Designing a minibinder for an Armatimonadota glutaredoxin domain-containing protein

The target is a glutaredoxin domain-containing protein from Armatimonadota.

Target sequence: MASRITLYGKPNHPDVKRLKREMKVMYVEYDVRDPAEDARARQRLADELGAVPAVPIVEVKRADGDGSVFLVNPDEPTLRQSLYSEDILSITAYWV

Starting binder sequence: GPTKQEIARAMLPFLEKIIKRIHEQPPSEIMKKAAEEIQKINSRFSRKLQKQGTLSPEQFKEFQQEMEKVLDKAIEENKKAANQ

In silico complex, binder last:
Amino acid sequence: MASRITLYGKPNHPDVKRLKREMKVMYVEYDVRDPAEDARARQRLADELGAVPAVPIVEVKRADGDGSVFLVNPDEPTLRQSLYSEDILSITAYWV
Amino acid sequence: GPTKQEIARAMLPFLEKIIKRIHEQPPSEIMKKAAEEIQKINSRFSRKLQKQGTLSPEQFKEFQQEMEKVLDKAIEENKKAANQ
Repeated sequence: MASRITLYGKPNHPDVKRLKREMKVMYVEYDVRDPAEDARARQRLADELGAVPAVPIVEVKRADGDGSVFLVNPDEPTLRQSLYSEDILSITAYWV
Repeated sequence: GPTKQEIARAMLPFLEKIIKRIHEQPPSEIMKKAAEEIQKINSRFSRKLQKQGTLSPEQFKEFQQEMEKVLDKAIEENKKAANQ
């Protein structure tokens, strides 16, 4: 089952490792794609960003289904805010 | 001016204060609906920021005030319901 989050980058890049750790602490599911080895991923980043950056990219599918938000090597607060904005981290998650 | 990421990052401490205030309340349908409304406001904040590339301080404050208004009203209503 495909995740709403895709992390683009080289597996051993320090910021990829950081982003993986942060998403694990947040208990969010994500897919990983390496643009150096995945031509479709590379083309998608080129189309959306105009280039394939040397830093990791986090794609978040929007809650309303209207495309994605692309975050360029976000720090943890930026990542967390975007996940709240797209209802991946839910303000209501505590309430069952 | 500030970047999209800087503006998004600046909203997080406020949003987390809002979330903390919600979680301090007794669970209820009133508070659940308020949380859902605040989530929609936060989504609109993000959408507008993406479309415009930035927000003025006034626009940023308006989103915060909208969230606070929803929360304050819900807390008051929740107190009334709990006392009945």

All structures and effects on binding described here are computed, and none has been tested by experiment.

The first candidate carries L12F+S46N and is predicted to strengthen binding. In binder helix 1, Phe12 lies against the same target residues as the leucine did: Pro77, Arg80, Gln81 and Tyr84. Its larger ring may fill that surface better. In helix 2, Ser46 only grazes target Ser85 and Glu86, whereas Asn46 rests on Ser85 and hydrogen bonds to Glu86. This comparison cannot divide the credit, and both mutations enter the running best.

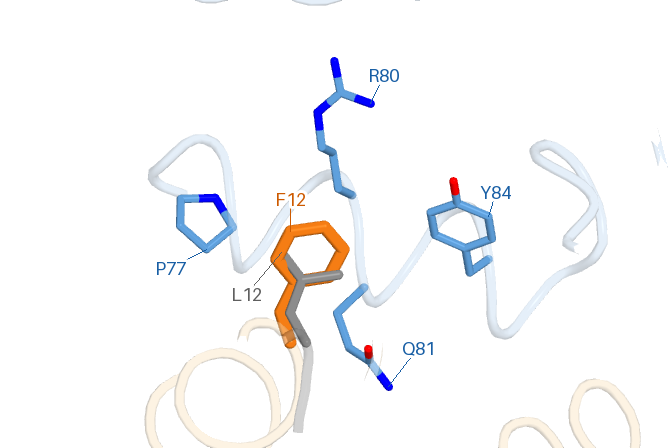
L12F is shown with the old side chain in gray, the new one in orange, and target Pro77, Arg80, Gln81 and Tyr84 in blue. Only one of the repeated predictions is pictured each time, with dashes for its possible hydrogen bonds; some don't hold up in repeat predictions, and the text doesn't count them.

With P27I+F63Y, predicted affinity rises. Binder loop residue 27 keeps its contact with target Trp95, now offering a branched hydrocarbon side chain to the indole ring. In helix 3, Tyr63 just reaches target Gln81, where Phe63 had no lasting contact. Binder His23 also gains a hydrogen bond to the target backbone at Ile91, and target Glu86 trades its bond to binder Asn46 for a salt bridge with binder Arg47. Either mutation could be responsible, and both are kept.

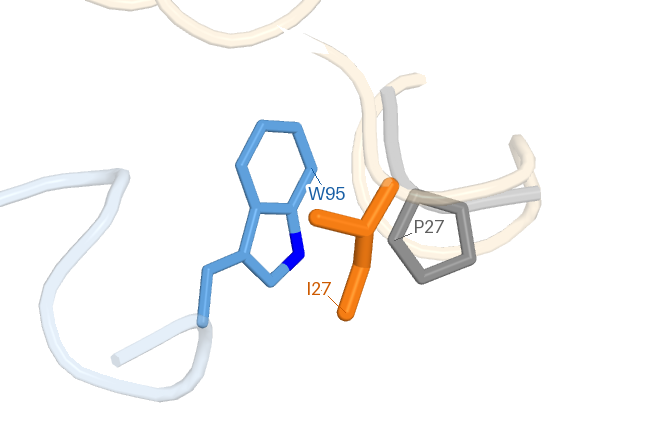
P27I is shown beside target Trp95.

Next comes N42H+R47H, and the modelled interaction gets much weaker. In binder helix 2, His42 keeps the asparagine's hydrogen bonding to target Gln81 and adds packing against Gln81, Tyr84 and Ser85. Binder His47 hydrogen bonds to target Arg62 and Glu86, but the arginine's salt bridges to Asp64 and Glu86 are gone. A mostly neutral histidine may serve those acids poorly, or a ring at 42 may crowd the interface. The running best is unchanged.

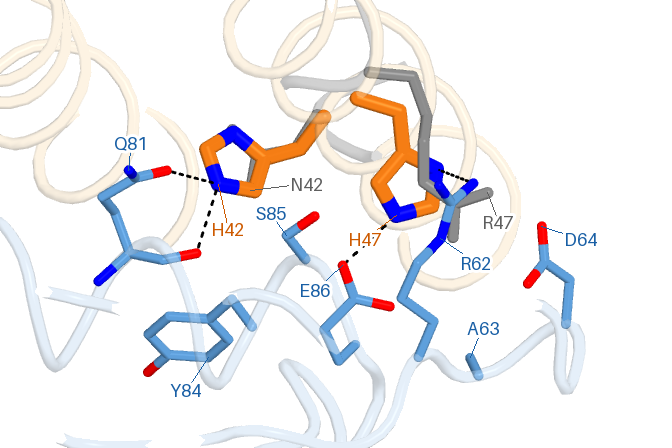
N42H+R47H is shown with target residues including Arg62, Asp64, Gln81, Tyr84, Ser85 and Glu86.

Q39V+R47K is predicted to weaken binding greatly, and the binder can no longer be placed reliably. In the running best, Gln39 of helix 2 hydrogen bonds to target Asp87 and to the target backbone at Tyr84, Leu89 and Ile91. Valine is shorter and has no amide to make such bonds. Lysine preserves the charge that binder Arg47 presents to target Asp64 and Glu86, so Q39V is the likelier cause, though it is not isolated.

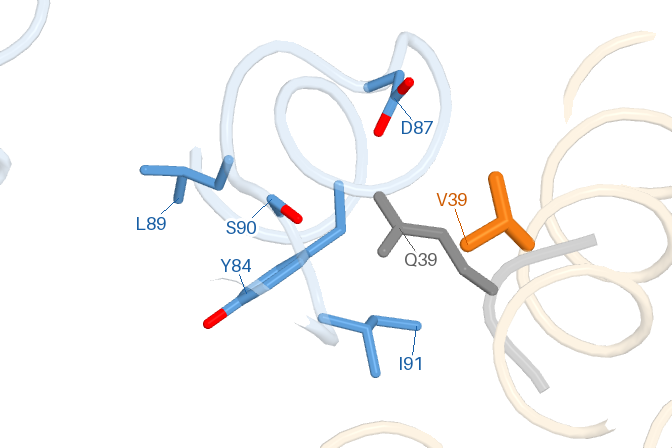
Q39V is shown among target Tyr84, Asp87, Leu89, Ser90 and Ile91.

For L15E+I38R, predicted affinity falls sharply. Binder Leu15 in helix 1 normally rests on target Tyr84, and binder Ile38 in helix 2 on target Ile91. The candidate yields no dependable bound structure, so its contacts are unknown. A reasonable inference is that charged groups pay too much to shed their water against these largely nonpolar side chains.

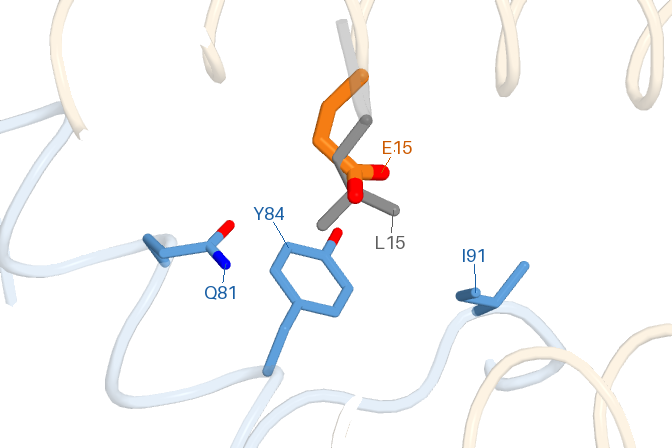
L15E is laid onto the earlier design's pose, near target Gln81, Tyr84 and Ile91.

The single mutation K32N makes the modelled interaction weaker. Lys32, in binder helix 2, lies against target Trp95, a contact suited to lysine's long chain. Asn32 instead touches target Tyr94 and hydrogen bonds to the backbone of neighboring Ala93. Binder Ile22, Ile27 and Met31 also lose hold of Trp95, which suggests that the new contacts do not repay the packing lost around the tryptophan.

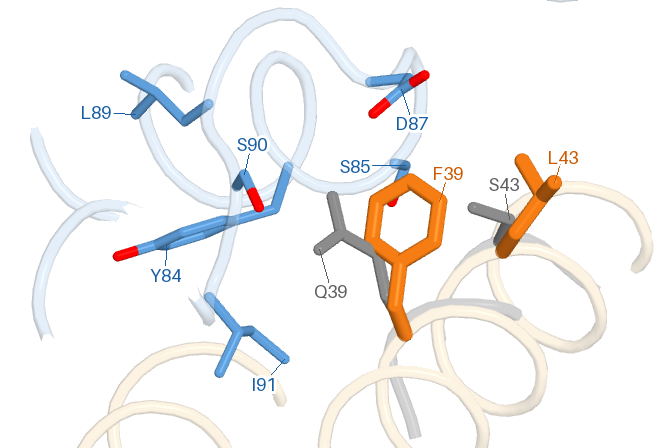
Q39F+S43L is shown with target Tyr84, Ser85, Asp87, Leu89, Ser90 and Ile91.

Correction of order aside, the candidate Q39F+S43L, which precedes K32N and starts from the same running best, is predicted to weaken binding severely and gives no trustworthy complex. Phenylalanine cannot reproduce the hydrogen bonds of binder Gln39, and leucine lacks the hydroxyl with which binder Ser43 engages the target backbone at Ser85. This stretch of helix 2 appears to need polar side chains, although the two effects cannot be separated. Neither this candidate nor K32N is kept.

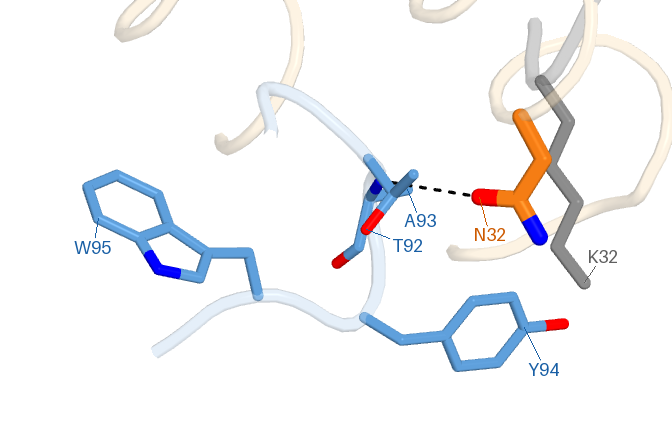
K32N is shown with target Thr92, Ala93, Tyr94 and Trp95.

With R9E+N42H, predicted affinity falls steeply, and the binding arrangement becomes uncertain. Arg9 in binder helix 1 forms a salt bridge with target Asp75, so glutamate would put like charges together. Binder Asn42, which hydrogen bonds to target Gln81, again becomes a bulkier histidine. Either change could account for the loss.

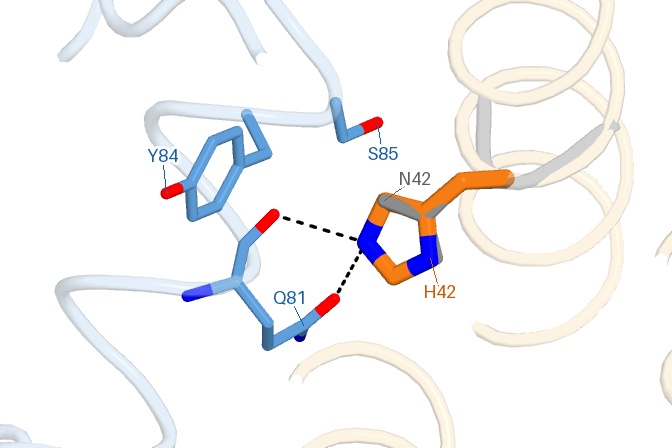
N42H is shown with target Gln81, Tyr84 and Ser85.

Y63S leaves the modelled interaction much weaker. The faint contact between binder Tyr63 and target Gln81 disappears, and binder Met11, His23 and Ile38 lose their packing against target Gln81, Trp95 and Ile91, respectively. The direct contact seems too slight to explain this, so the effect may be indirect, through the way the binder's helices sit together.

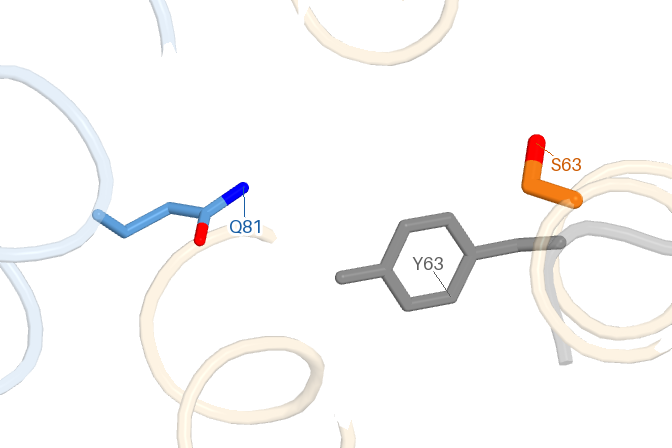
Y63S is shown near target Gln81.

N46S, a return to the starting residue, is predicted to strengthen binding. Binder Ser46 still hydrogen bonds to target Ser85, without the asparagine's packing. Binder Gln50 gains a hydrogen bond to target Arg62, while binder Arg47 loses its salt bridge to target Glu86. The smaller side chain may let helix 2 settle more comfortably. This candidate becomes the running best, and it suggests that L12F supplied the benefit in the first pair.

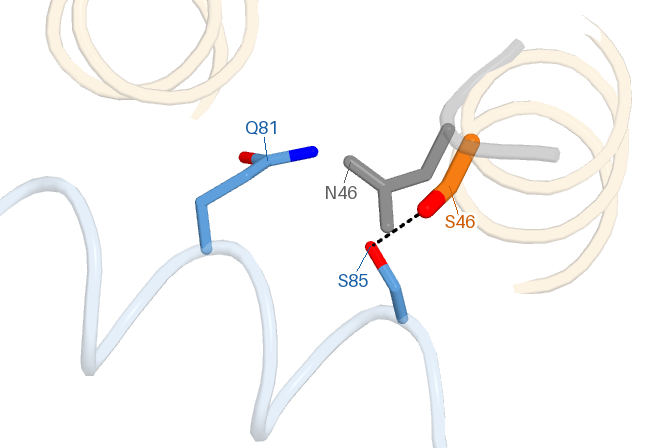
N46S is shown with target Gln81 and Ser85.

Under S43R, predicted affinity falls a long way. Binder Arg43 gains a salt bridge to target Asp87 but gives up the serine's hydrogen bond to the target backbone at Ser85. Farther off, binder Gln5 loses its contacts with target Val72 and Thr78. A long side chain at this close approach may displace the binder, which would also fit the result of the candidate containing S43L.

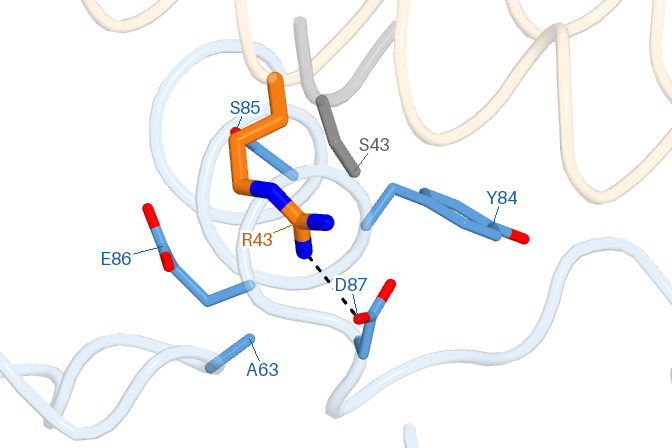
S43R is shown with target Ala63, Tyr84, Ser85, Glu86 and Asp87.

Y63T leaves predicted affinity essentially unchanged, and the running best retains tyrosine. Binder Thr63 makes no persistent target contact, and binder Gln50 loses its hydrogen bonds to target Arg62 and Glu86. An aromatic ring at 63 therefore seems dispensable. The contacts at this position do not explain why threonine is tolerated when serine was not, and the two candidates also differ at position 46.

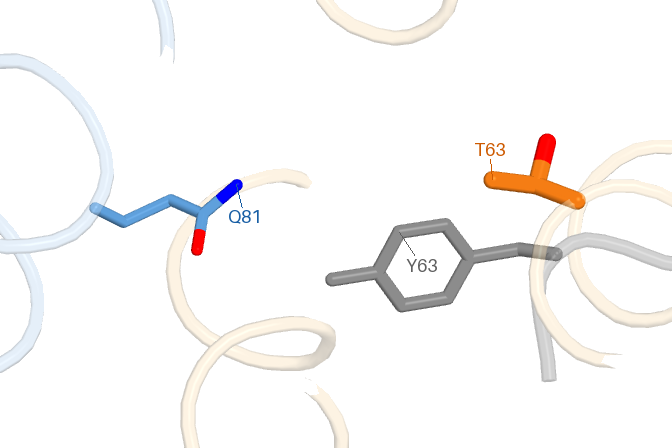
Y63T is shown near target Gln81.

M31A is predicted to weaken binding greatly. Met31, near the start of binder helix 2, lays its flexible, nonpolar side chain against target Trp95. With alanine, no reliable complex emerges. A methyl group is probably too short to cover the indole, and since this mutation stands alone, it points directly to the importance of position 31.

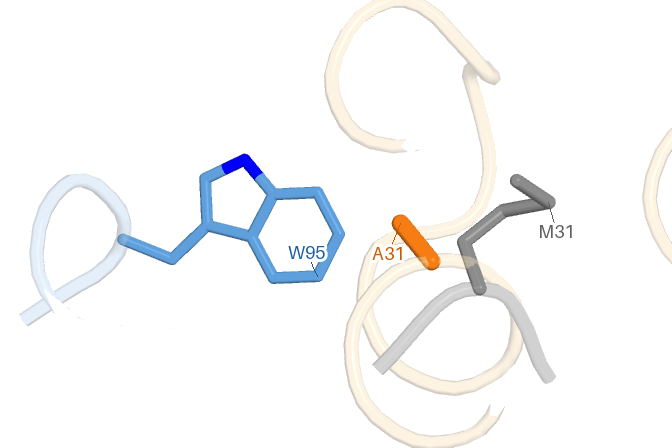
M31A is laid onto the earlier design's pose, beside target Trp95.

With Q5N+R47Y, the modelled interaction gets far weaker. Gln5 in binder helix 1 contacts target Leu71, Val72 and Thr78 and hydrogen bonds to the Val72 backbone, while the shorter Asn5 only brushes Thr78. Binder Tyr47 loses the salt bridge to target Asp64 and hardly meets target Arg62. Lost reach, lost charge or both may be responsible.

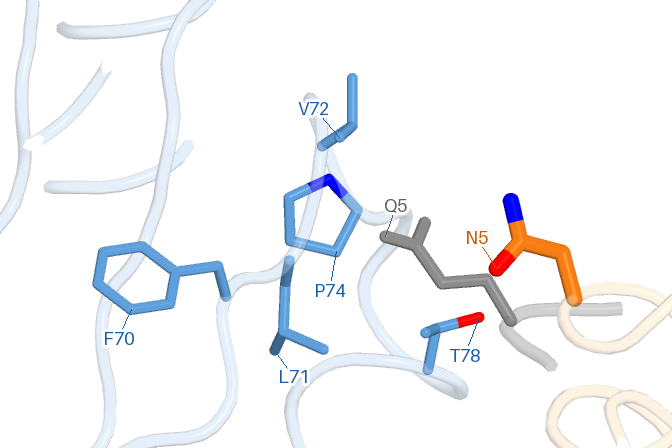
Q5N is shown with target Phe70, Leu71, Val72, Pro74 and Thr78.

For F12Q+I22W, predicted affinity falls heavily, and the binder's position is left unresolved. Glutamine replaces the binder ring that covers target Pro77, Arg80, Gln81 and Tyr84 with a polar amide. Farther along helix 1, tryptophan adds considerable bulk where Ile22 meets target Trp95. The first may leave a gap and the second may crowd, but their shares are unknown.

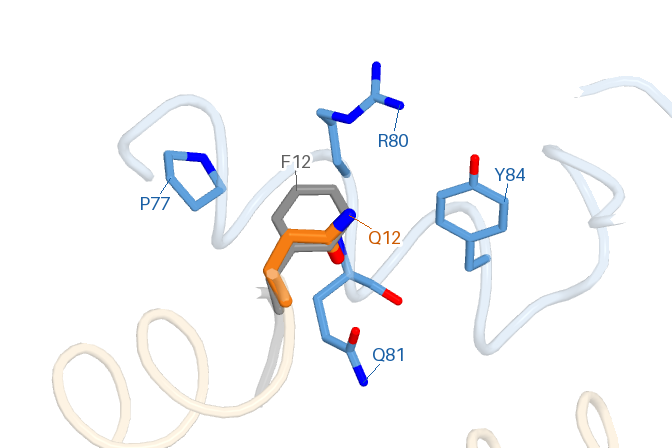
F12Q is shown with target Pro77, Arg80, Gln81 and Tyr84.

P13A makes the modelled interaction stronger and joins the running best. Neither residue at binder position 13 contacts the target steadily. Proline, however, lacks the backbone NH used in helical hydrogen bonding, so alanine may make helix 1 more regular. In the binder loop, the Gln25 backbone now hydrogen bonds to target Trp95 and Ile27 reaches target Val96, although binder Gln5 and Gln50 lose their bonds to target Val72 and Glu86, respectively.

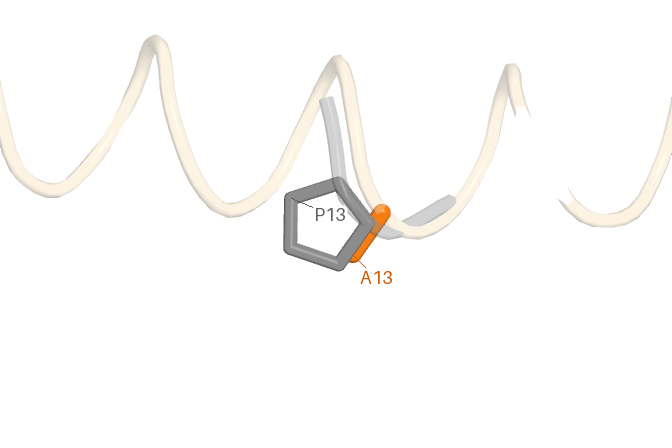
P13A is shown, with no target residue close enough to be drawn.

S28A is predicted to weaken binding substantially. Binder loop residue Ser28 only skims target Trp95, and Ala28 has no stable contact. Yet the bond from binder Gln25 to Trp95 disappears, as does the packing of binder Ile27 against target Trp95 and Val96. Serine often caps the start of a helix, so its hydroxyl may hold this loop in shape ahead of helix 2.

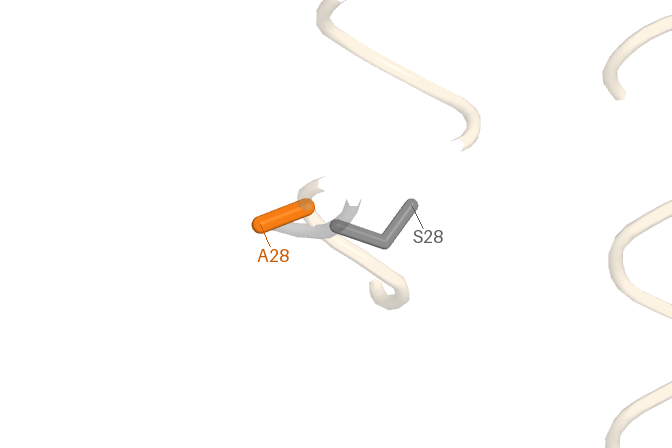
S28A is shown, with no target residue near enough to appear.

With I19L+N42L, predicted affinity falls. In binder helix 1, Leu19 keeps the isoleucine's contact with target Ile91 but loses Tyr84. Binder Leu42 rests against target Tyr84 and Ser85, in place of the asparagine's hydrogen bonds to Gln81 and Ser85. Binder His23 and Gln25 also lose their hydrogen bonds to the target. Altered shape at 19 or lost polarity at 42 could explain the result, and neither mutation is kept.

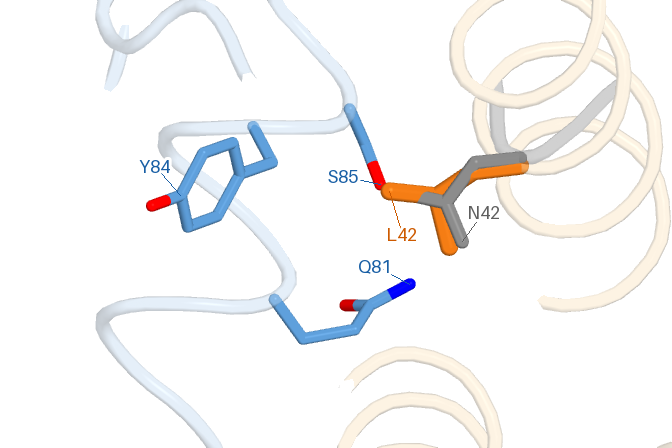
N42L is shown with target Gln81, Tyr84 and Ser85.

The best design overall carries L12F+P13A+P27I+F63Y and is predicted to bind much more strongly than the starting binder, with a confidently modelled interface.

Final binder sequence: GPTKQEIARAMFAFLEKIIKRIHEQPISEIMKKAAEEIQKINSRFSRKLQKQGTLSPEQFKEYQQEMEKVLDKAIEENKKAANQ

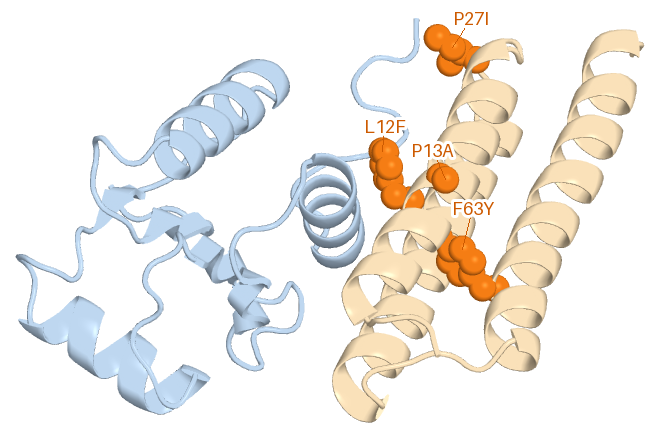
The whole final complex is shown with the target in pale blue, the binder in pale orange, and side chains that differ from the start as orange spheres.

The predictions favor a binder that combines nonpolar packing with a polar stretch of helix 2. Binder Phe12 covers the target helix from Pro77 to Tyr84, while binder Leu15, Ile19 and Ile38 supply hydrophobic surface for target Tyr84 and Ile91. Target Trp95 is best surrounded by binder His23, Ile27 and the long side chains of Met31 and Lys32.

In the polar stretch, the models prefer amides at binder positions 39 and 42 and small serines at 43 and 46, hydrogen bonding to the target between Gln81 and Ile91. They also favor binder Arg9 opposite target Asp75, and binder Arg47 opposite target Asp64 and Asp66. The evidence for the arginines, the amides and several hydrophobic positions comes only from paired mutations. Away from the main contacts, binder Ala13 and Ser28 are favored, probably for supporting the helix and loop.

The changes to avoid, on these predictions, are charges in the hydrophobic patch, shorter side chains at binder positions 31 and 32, bulk at 43, nonpolar replacements at 39 or 42, alanine at 28 and serine at 63.